# Designing a nanobody against a Macrococcus glutaredoxin family protein

The target is a glutaredoxin family protein from Macrococcus sp. DPC7161.

Target sequence, possibly one domain of the protein: MILFTQPNCGLCVDAKIQLDLIKEELKSQSLEIEEINIQTNEDLLQQYMLRVPVLIYRDHIIQEGNIDFVTVLDKLKSLT

Starting nanobody, numbered sequentially along the chain: QVKLQESGGGLVQPGESLTLSCAVSVRDLKIIMLGWYRQAPGKQREMVASIVTEYFKMYLDSVKGRFTVSRDNTKNTVKLQMNSLKPEDTAIYYCNALLRRGDEYNEYWGQGTQVTVSS

Backbone model:
């Protein structure tokens, strides 16, 4: 999974907390999340600066802005 | 050390195809994103295509449907398949890599390979 974030982003901090809970819930499935700071690339920044945090699984945006435990788990179950 | 080695550029006629390849040599760094940029004489460098995973790709609007970026999962190689080439695609094409060590990100660039589409 990919999580787009940026520094000084309260919603991004909240998203990481939710994803830590999700990783504990899905521990047996070895969930890998790659966090990418959008400020490290100008094209990522231009595309995502008003949208972060953005959680992506494969070619699907799972959630953006507010990322919550229940919605992410439900969507992951429907895509696996 | 990080090394980016581009290949596959050349002179072609309109409507022909080229495949660009870039091999990325790294140690102790994670490859986050790979991509292709181009710069024509007198113009600014622009993103042509970028890839994070086989499911996450970005393209310049003018190349959508003609160009395809791909990443080899085992060789740290990014390729750009360029079909239906036009004179306006003439540029130096640069390989780009976004690499990570811990919380530190750095961009690296290749030397460039010339693509010329005759007018």
């Amino acid at each position: 999974m990919i999580l787009f974030t940026q520094p000084n982003c309260g919603l991004c901090v909240d998203a990481k907390i939710q994803l830590d809970l999700i990783k504990e819930e899905l521990k047996s499935q070895s969930l890998e999340i790659e966090e990418i700071n959008i400020q490290t690339n100008e094209d990522l920044l231009q595309q995502y600066m008003l949208r972060v945090p953005v959680l992506i699984y494969r070619d699907h945006i799972i959630q953006e802005g507010n990322i919550d435990f229940v919605t992410v788990l439900d969507k992951l179950k429907s895509l696996t | 050390q990080v090394k980016l080695q581009e290949s596959g550029g050349g002179l072609v006629q309109p409507g022909e195809s080229l495949t660009l390849s870039c091999a990325v040599s790294v140690r102790d760094l994670k490859i986050i994103m790979l991509g292709w940029y181009r710069q024509a004489p007198g113009k600014q460098r622009e993103m042509v295509a970028s890839i994070v995973t086989e499911y996450f790709k970005m393209y310049l609007d003018s190349v959508k449907g003609r160009f395809t970026v791909s990443r080899d999962n085992t060789k740290n190689t990014v390729k750009l398949q360029m079909n239906s080439l036009k004179p306006e695609d003439t540029a130096i094409y640069y390989c780009n890599a976004l690499l990570r060590r811990g919380d530190e990100y750095n961009e690296y660039w290749g030397q460039g390979t010339q693509v010329t589409v005759s007018s």

All structures and binding effects here are computed predictions, and none has been tested by experiment.

## Trial 1: L98W + R100K

L98W + R100K, in the binder's CDR3, scores below the starting design, which remains the template (the best design so far). In the template, L98 rests against target T40 and R100 forms a salt bridge with target E34. The variant has no reliable pose, so the effects of the bulkier tryptophan and the shorter lysine cannot be separated.

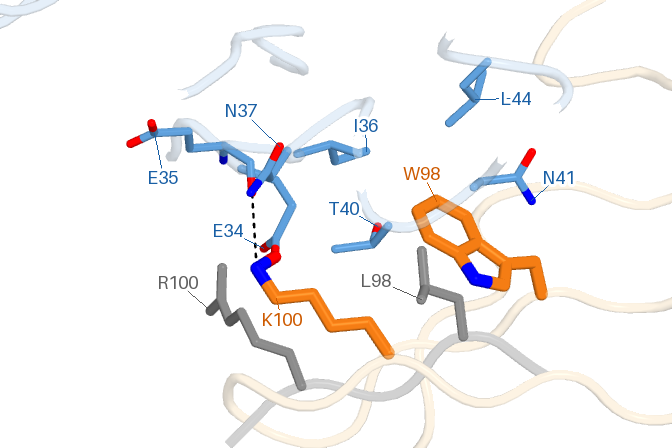
L98W + R100K near target E34, T40 and N41, with old side chains in gray, new ones in orange and target residues in blue. Only one of the repeated predictions is pictured each time, with dashes for its possible hydrogen bonds; the text follows the consensus of the predictions, so the two can differ.

## Trial 2: F56Y + M58Q

With F56Y + M58Q in CDR2, predicted binding is essentially unchanged, and the template stays. Binder F56 sits among target I2, F4, Y48 and I56. Tyrosine keeps the hydrophobic contacts with I2, F4 and I56 and hydrogen-bonds to Y48. Binder position 58 trades packing against target L44 for a hydrogen bond to target Q47. The polar gains may simply offset the lost packing.

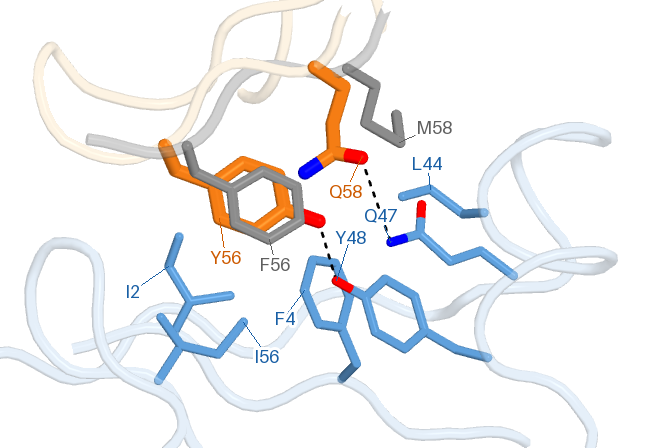
F56Y + M58Q among target I2, F4, L44, Q47, Y48 and I56.

## Trial 3: L98F

L98F comes out behind in the prediction. Leucine contacts target T40, whereas the phenylalanine variant cannot be placed with confidence. A rigid ring may be hard to accommodate in this template, though no modeled contact establishes that.

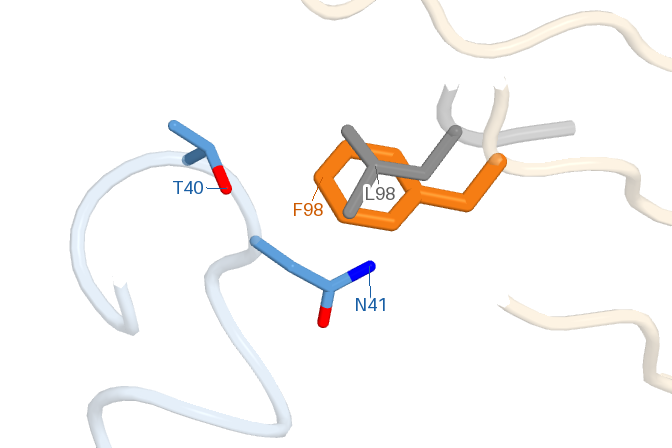
L98F beside target T40 and N41.

## Trial 4: K30R + M58S

K30R + M58S is expected to hurt binding. K30, in CDR1, pairs with target E34, and M58 lies against target L44. Arginine keeps the positive charge in a different shape, while serine removes most of a hydrophobic side chain. Either could be responsible, and the variant's pose is too uncertain to say which.

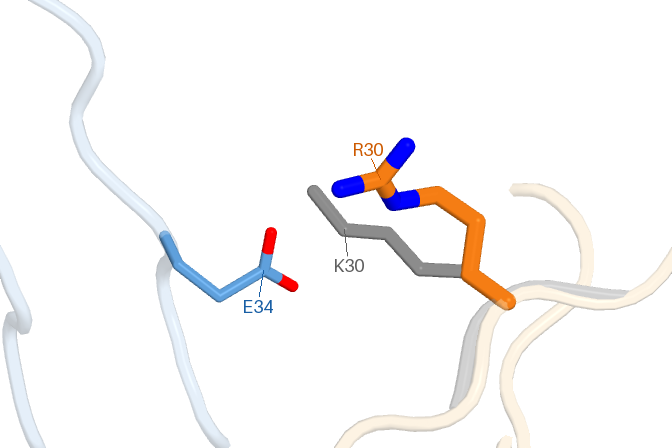
K30R near target E34, with the variant laid onto the template's pose.

## Trial 5: T53S

For T53S in CDR2, predicted affinity is lower. Threonine only grazes target I2, and serine differs by a single methyl group, yet the variant has no dependable pose. So slight a contact does not explain the result.

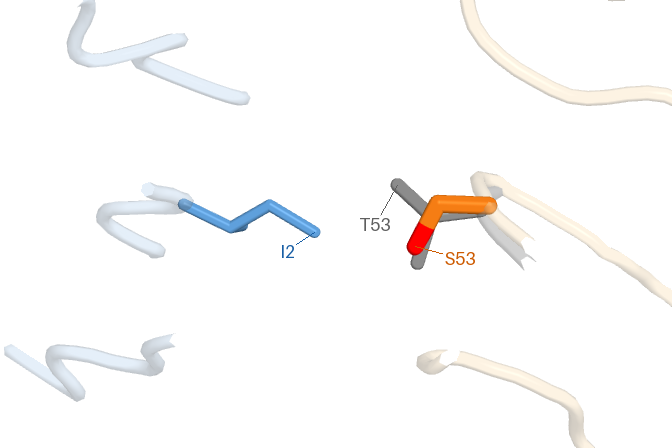
T53S beside target I2.

## Trial 6: I32Y

I32Y, in CDR1, scores below the template. Isoleucine makes an aliphatic contact with target I36. The tyrosine variant's placement is unresolved, but its long, polar-tipped ring may suit this hydrophobic spot less well.

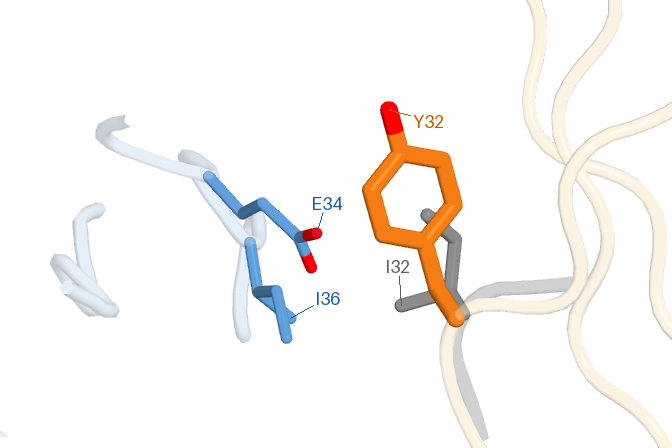
I32Y near target E34 and I36.

## Trial 7: K30N

With K30N, predicted binding is reduced. Asparagine is short and neutral, so it cannot reproduce lysine's salt bridge to target E34. That loss is a plausible cause, although there is no trustworthy model of the new contacts.

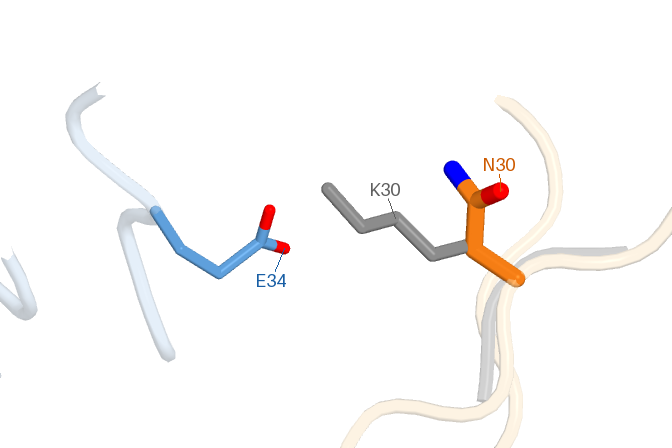
K30N beside target E34.

## Trial 8: L98S

L98S comes out behind in the prediction. Serine offers little surface to replace leucine's packing against target T40, and the complex is poorly defined. Since larger residues also fare worse, this template may prefer a medium-sized hydrophobic side chain here.

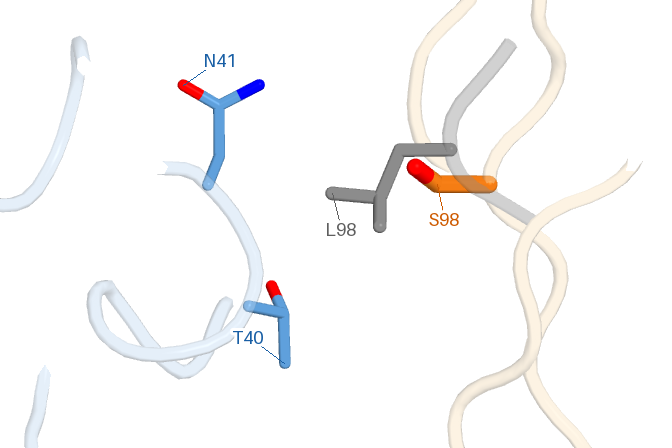
L98S near target T40 and N41.

## Trial 9: E107D

E107D, in CDR3, is expected to hurt, so the starting design is still the template. Glutamate hydrogen-bonds to target N41. Aspartate keeps the charge but is one methylene shorter, which may misplace the carboxylate; the modeled pose is too doubtful to confirm this.

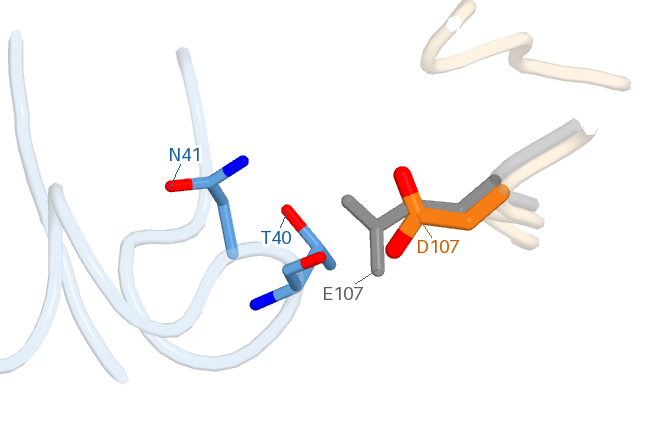
E107D near target T40 and N41.

## Trial 10: K57R + L98F

K57R + L98F scores far above the template and replaces it. In CDR2, K57 has no steady target contact, whereas R57 forms both a salt bridge and a backbone hydrogen bond with target D59. Arginine's broad guanidinium group is well suited to a carboxylate. In CDR3, F98 extends leucine's contact with target T40 to N41 as well.

The surrounding interface also shifts. Binder V52 gains packing against target F4, and binder T53 against target I2 and E34. Binder M33 and Y37 let go of target N41, and binder Y105 loses its hydrogen bond to the backbone of target E35.

L98F alone is unfavorable in trial 3, so adding R57 makes the difference when F98 is present. Whether R57 would do as well with leucine is unknown.

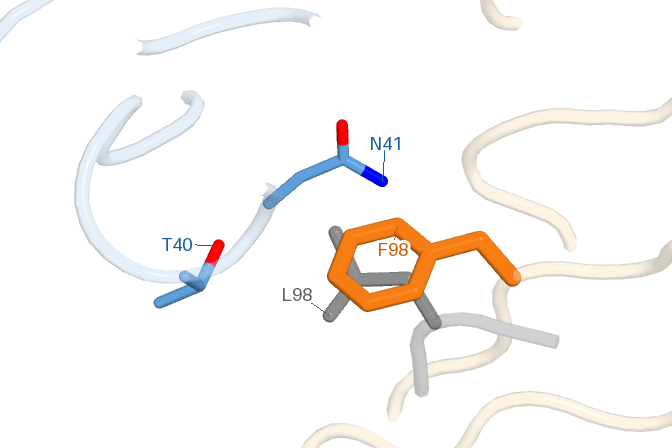
L98F beside target T40 and N41.

## Trial 11: E107N

Predicted affinity is higher with E107N, which joins K57R + L98F in the template. After the preceding changes, E107 no longer has a steady target partner, and asparagine only brushes target N41. These contacts explain little. Removing an unpaired charge near the interface may help, which would be consistent with aspartate bringing no benefit in the earlier template.

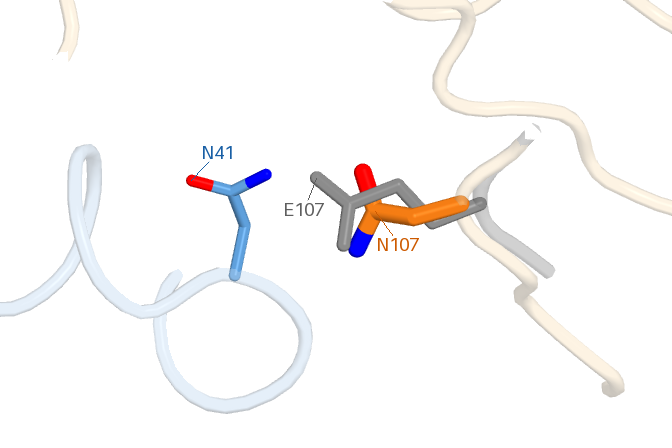
E107N beside target N41.

## Trial 12: Y55V

Y55V, in CDR2, reduces predicted binding. Both side chains touch target R58, but valine lacks the flat aromatic face that can lie along an arginine. Binder T53 also loses contact with target E34, suggesting that the effect spreads along the loop.

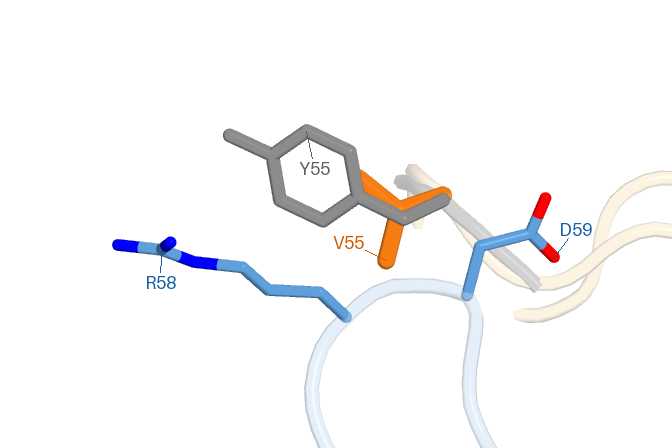
Y55V near target R58 and D59.

## Trial 13: F56I + F98M

F56I + F98M comes out far behind in the prediction. In the current template, binder F56 nestles among target F4, Y48, I56, D59 and I61, while binder F98 covers target T40 and N41. The variant yields no convincing complex. Losing the aromatic rings probably costs packing, but neither substitution can be singled out.

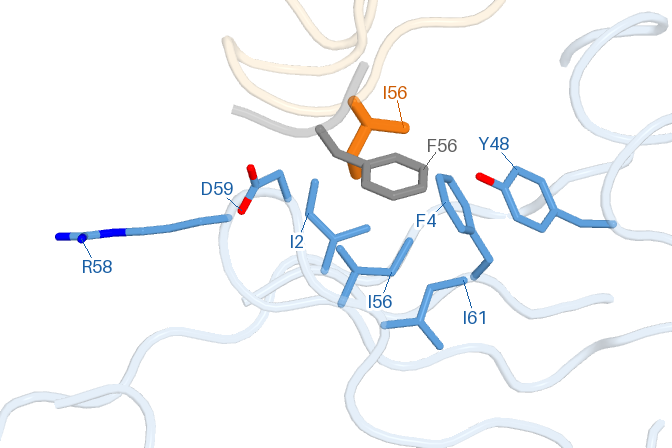
F56I among target F4, Y48, I56, D59 and I61.

## Trial 14: V52Y + Y105D

With V52Y + Y105D, predicted affinity is much lower. In CDR2, V52 meets target I2 and F4, but tyrosine lies against target I36 and L44 instead, perhaps because it is too large for the original space. In CDR3, aspartate gives up Y105's packing on target T40 and finds no steady replacement.

Elsewhere, new contacts with target E34 and E35 do not compensate, and binder M33, T53 and F56 part from target L44, E34 and D59, respectively. The cost could come from either substitution.

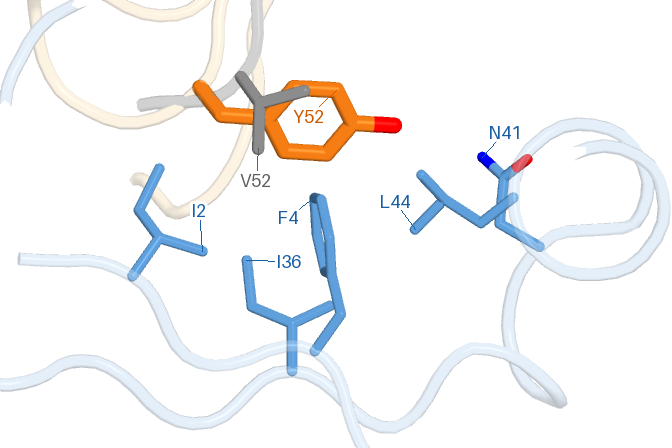
V52Y among target I2, F4, I36 and L44.

## Trial 15: V52D + F56H

V52D + F56H is expected to hurt greatly. Binder V52 and F56 together cover the largely hydrophobic target patch of I2, F4, Y48, I56 and I61. Burying a charged aspartate and a polar histidine there is likely to be costly, though the variant cannot be positioned reliably and their separate effects are unknown.

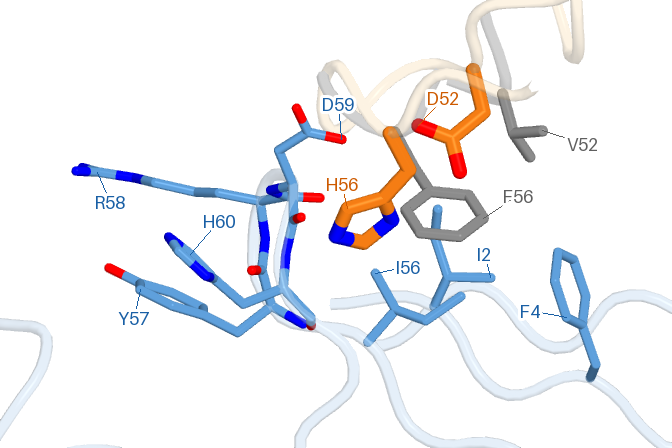
V52D + F56H near target I2, F4, I56 and D59, with the variant laid onto the template's pose.

## Trial 16: T53W + F98S

T53W + F98S scores far below the template. Tryptophan retains threonine's contacts with target I2 and E34, while serine loses phenylalanine's hold on target T40 and N41. Binder M33 now reaches target N41, and binder Y55 reaches target I2. The missing ring is a plausible cause, but the bulk of W53 may contribute too.

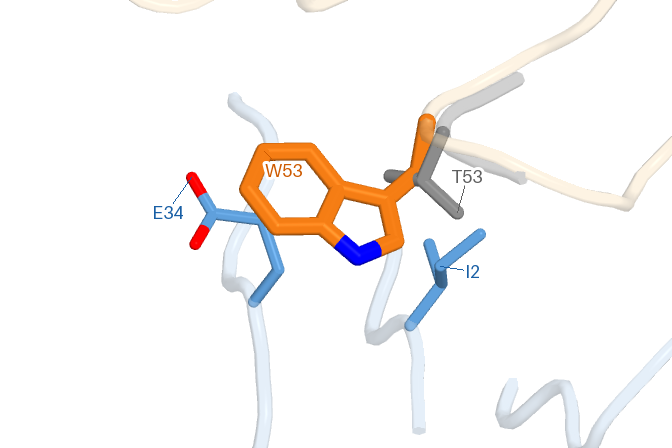
T53W beside target I2 and E34.

## Trial 17: F98W

Predicted binding is reduced by F98W. Tryptophan keeps the contacts with target T40 and N41 and adds target I36 and L44, so lost contacts do not account for the outcome. The larger ring may fit less comfortably: touching more of the target need not mean fitting it better.

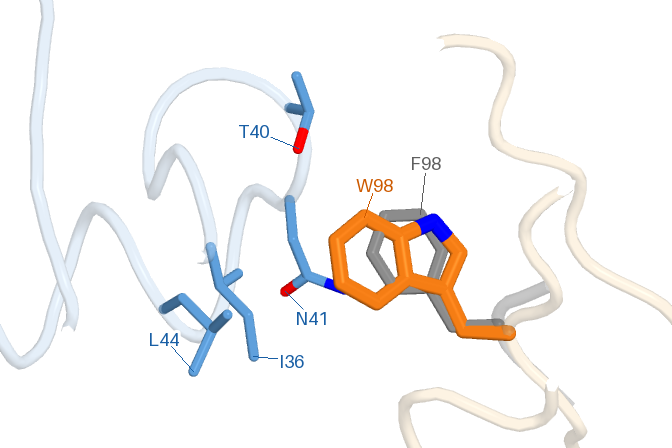
F98W among target I36, T40, N41 and L44.

## Trial 18: Y55L + Y105W

Y55L + Y105W falls far behind in the prediction. Leucine still meets target R58 and tryptophan still meets target T40, while binder M58 loses contact with target Q47. These modest changes do not explain so large a drop. A preference for a ring at binder position 55 would agree with Y55V, but Y105W may also matter.

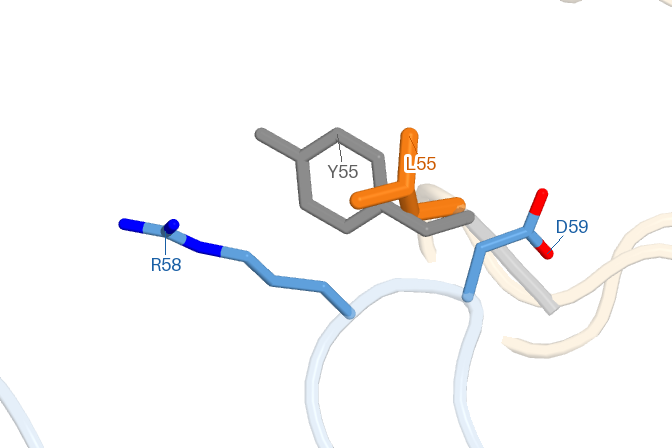
Y55L near target R58 and D59.

## Trial 19: I32P

For I32P, predicted affinity is much lower. Isoleucine packs against target I36, and no well-defined pose emerges with proline. Proline restricts the backbone and may reshape CDR1. Together with I32Y, this suggests that the site favors isoleucine's particular size and shape.

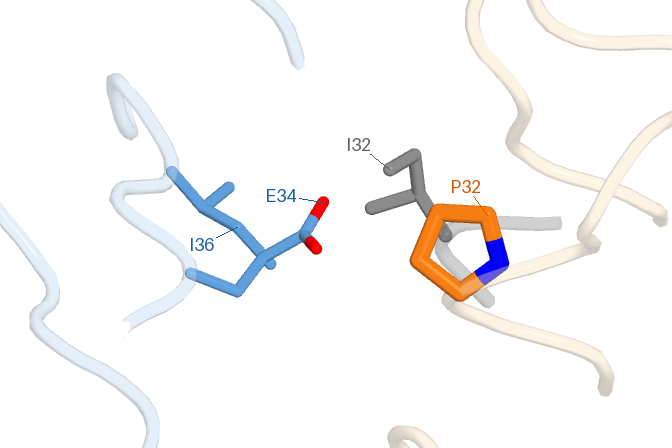
I32P near target E34 and I36.

## The best design

The best design carries K57R + L98F + E107N. It scores far above the starting nanobody, and its interface is predicted with confidence.

Final sequence: QVKLQESGGGLVQPGESLTLSCAVSVRDLKIIMLGWYRQAPGKQREMVASIVTEYFRMYLDSVKGRFTVSRDNTKNTVKLQMNSLKPEDTAIYYCNAFLRRGDEYNNYWGQGTQVTVSS

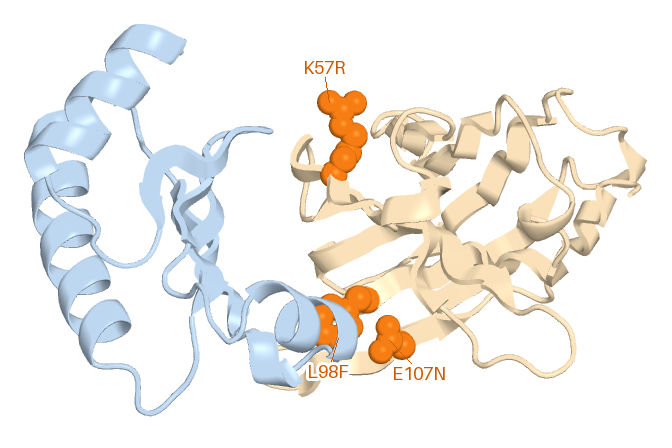
The final complex, with the target in pale blue, the binder in pale orange and the side chains of K57R + L98F + E107N as orange spheres.

## What this target wants from a binder

The predictions favor a hydrophobic center in CDR2: a compact V52 against target I2 and F4, and an aromatic residue at binder position 56 against target F4, Y48, I56 and I61. Phenylalanine serves there, and tyrosine is tolerated alongside M58Q in the starting design. Around this center, they favor binder T53 against target I2 and E34, binder Y55 along target R58, and binder R57 paired with target D59.

In the other loops, the favored design places positive K30 and R100 at target E34 and aliphatic I32 at target I36. The binder's aromatic F98 and Y105 cover target T40, with F98 appearing in a favored design only alongside R57. In that setting, neutral asparagine is preferred to glutamate at binder position 107. Binder M33 and M58 rest on target L44, and framework Y37 and M47 meet target D43, although no trial isolates their contributions.

The predictions argue against removing the charge at binder position 30, placing tyrosine or proline at 32, introducing polar residues at 52 and 56 together, or replacing the ring at 55 with an aliphatic side chain. At binder position 98, both serine and tryptophan are disfavored. They also favor judging substitutions in context, since one that is expected to hurt alone can belong to the best-scoring combination.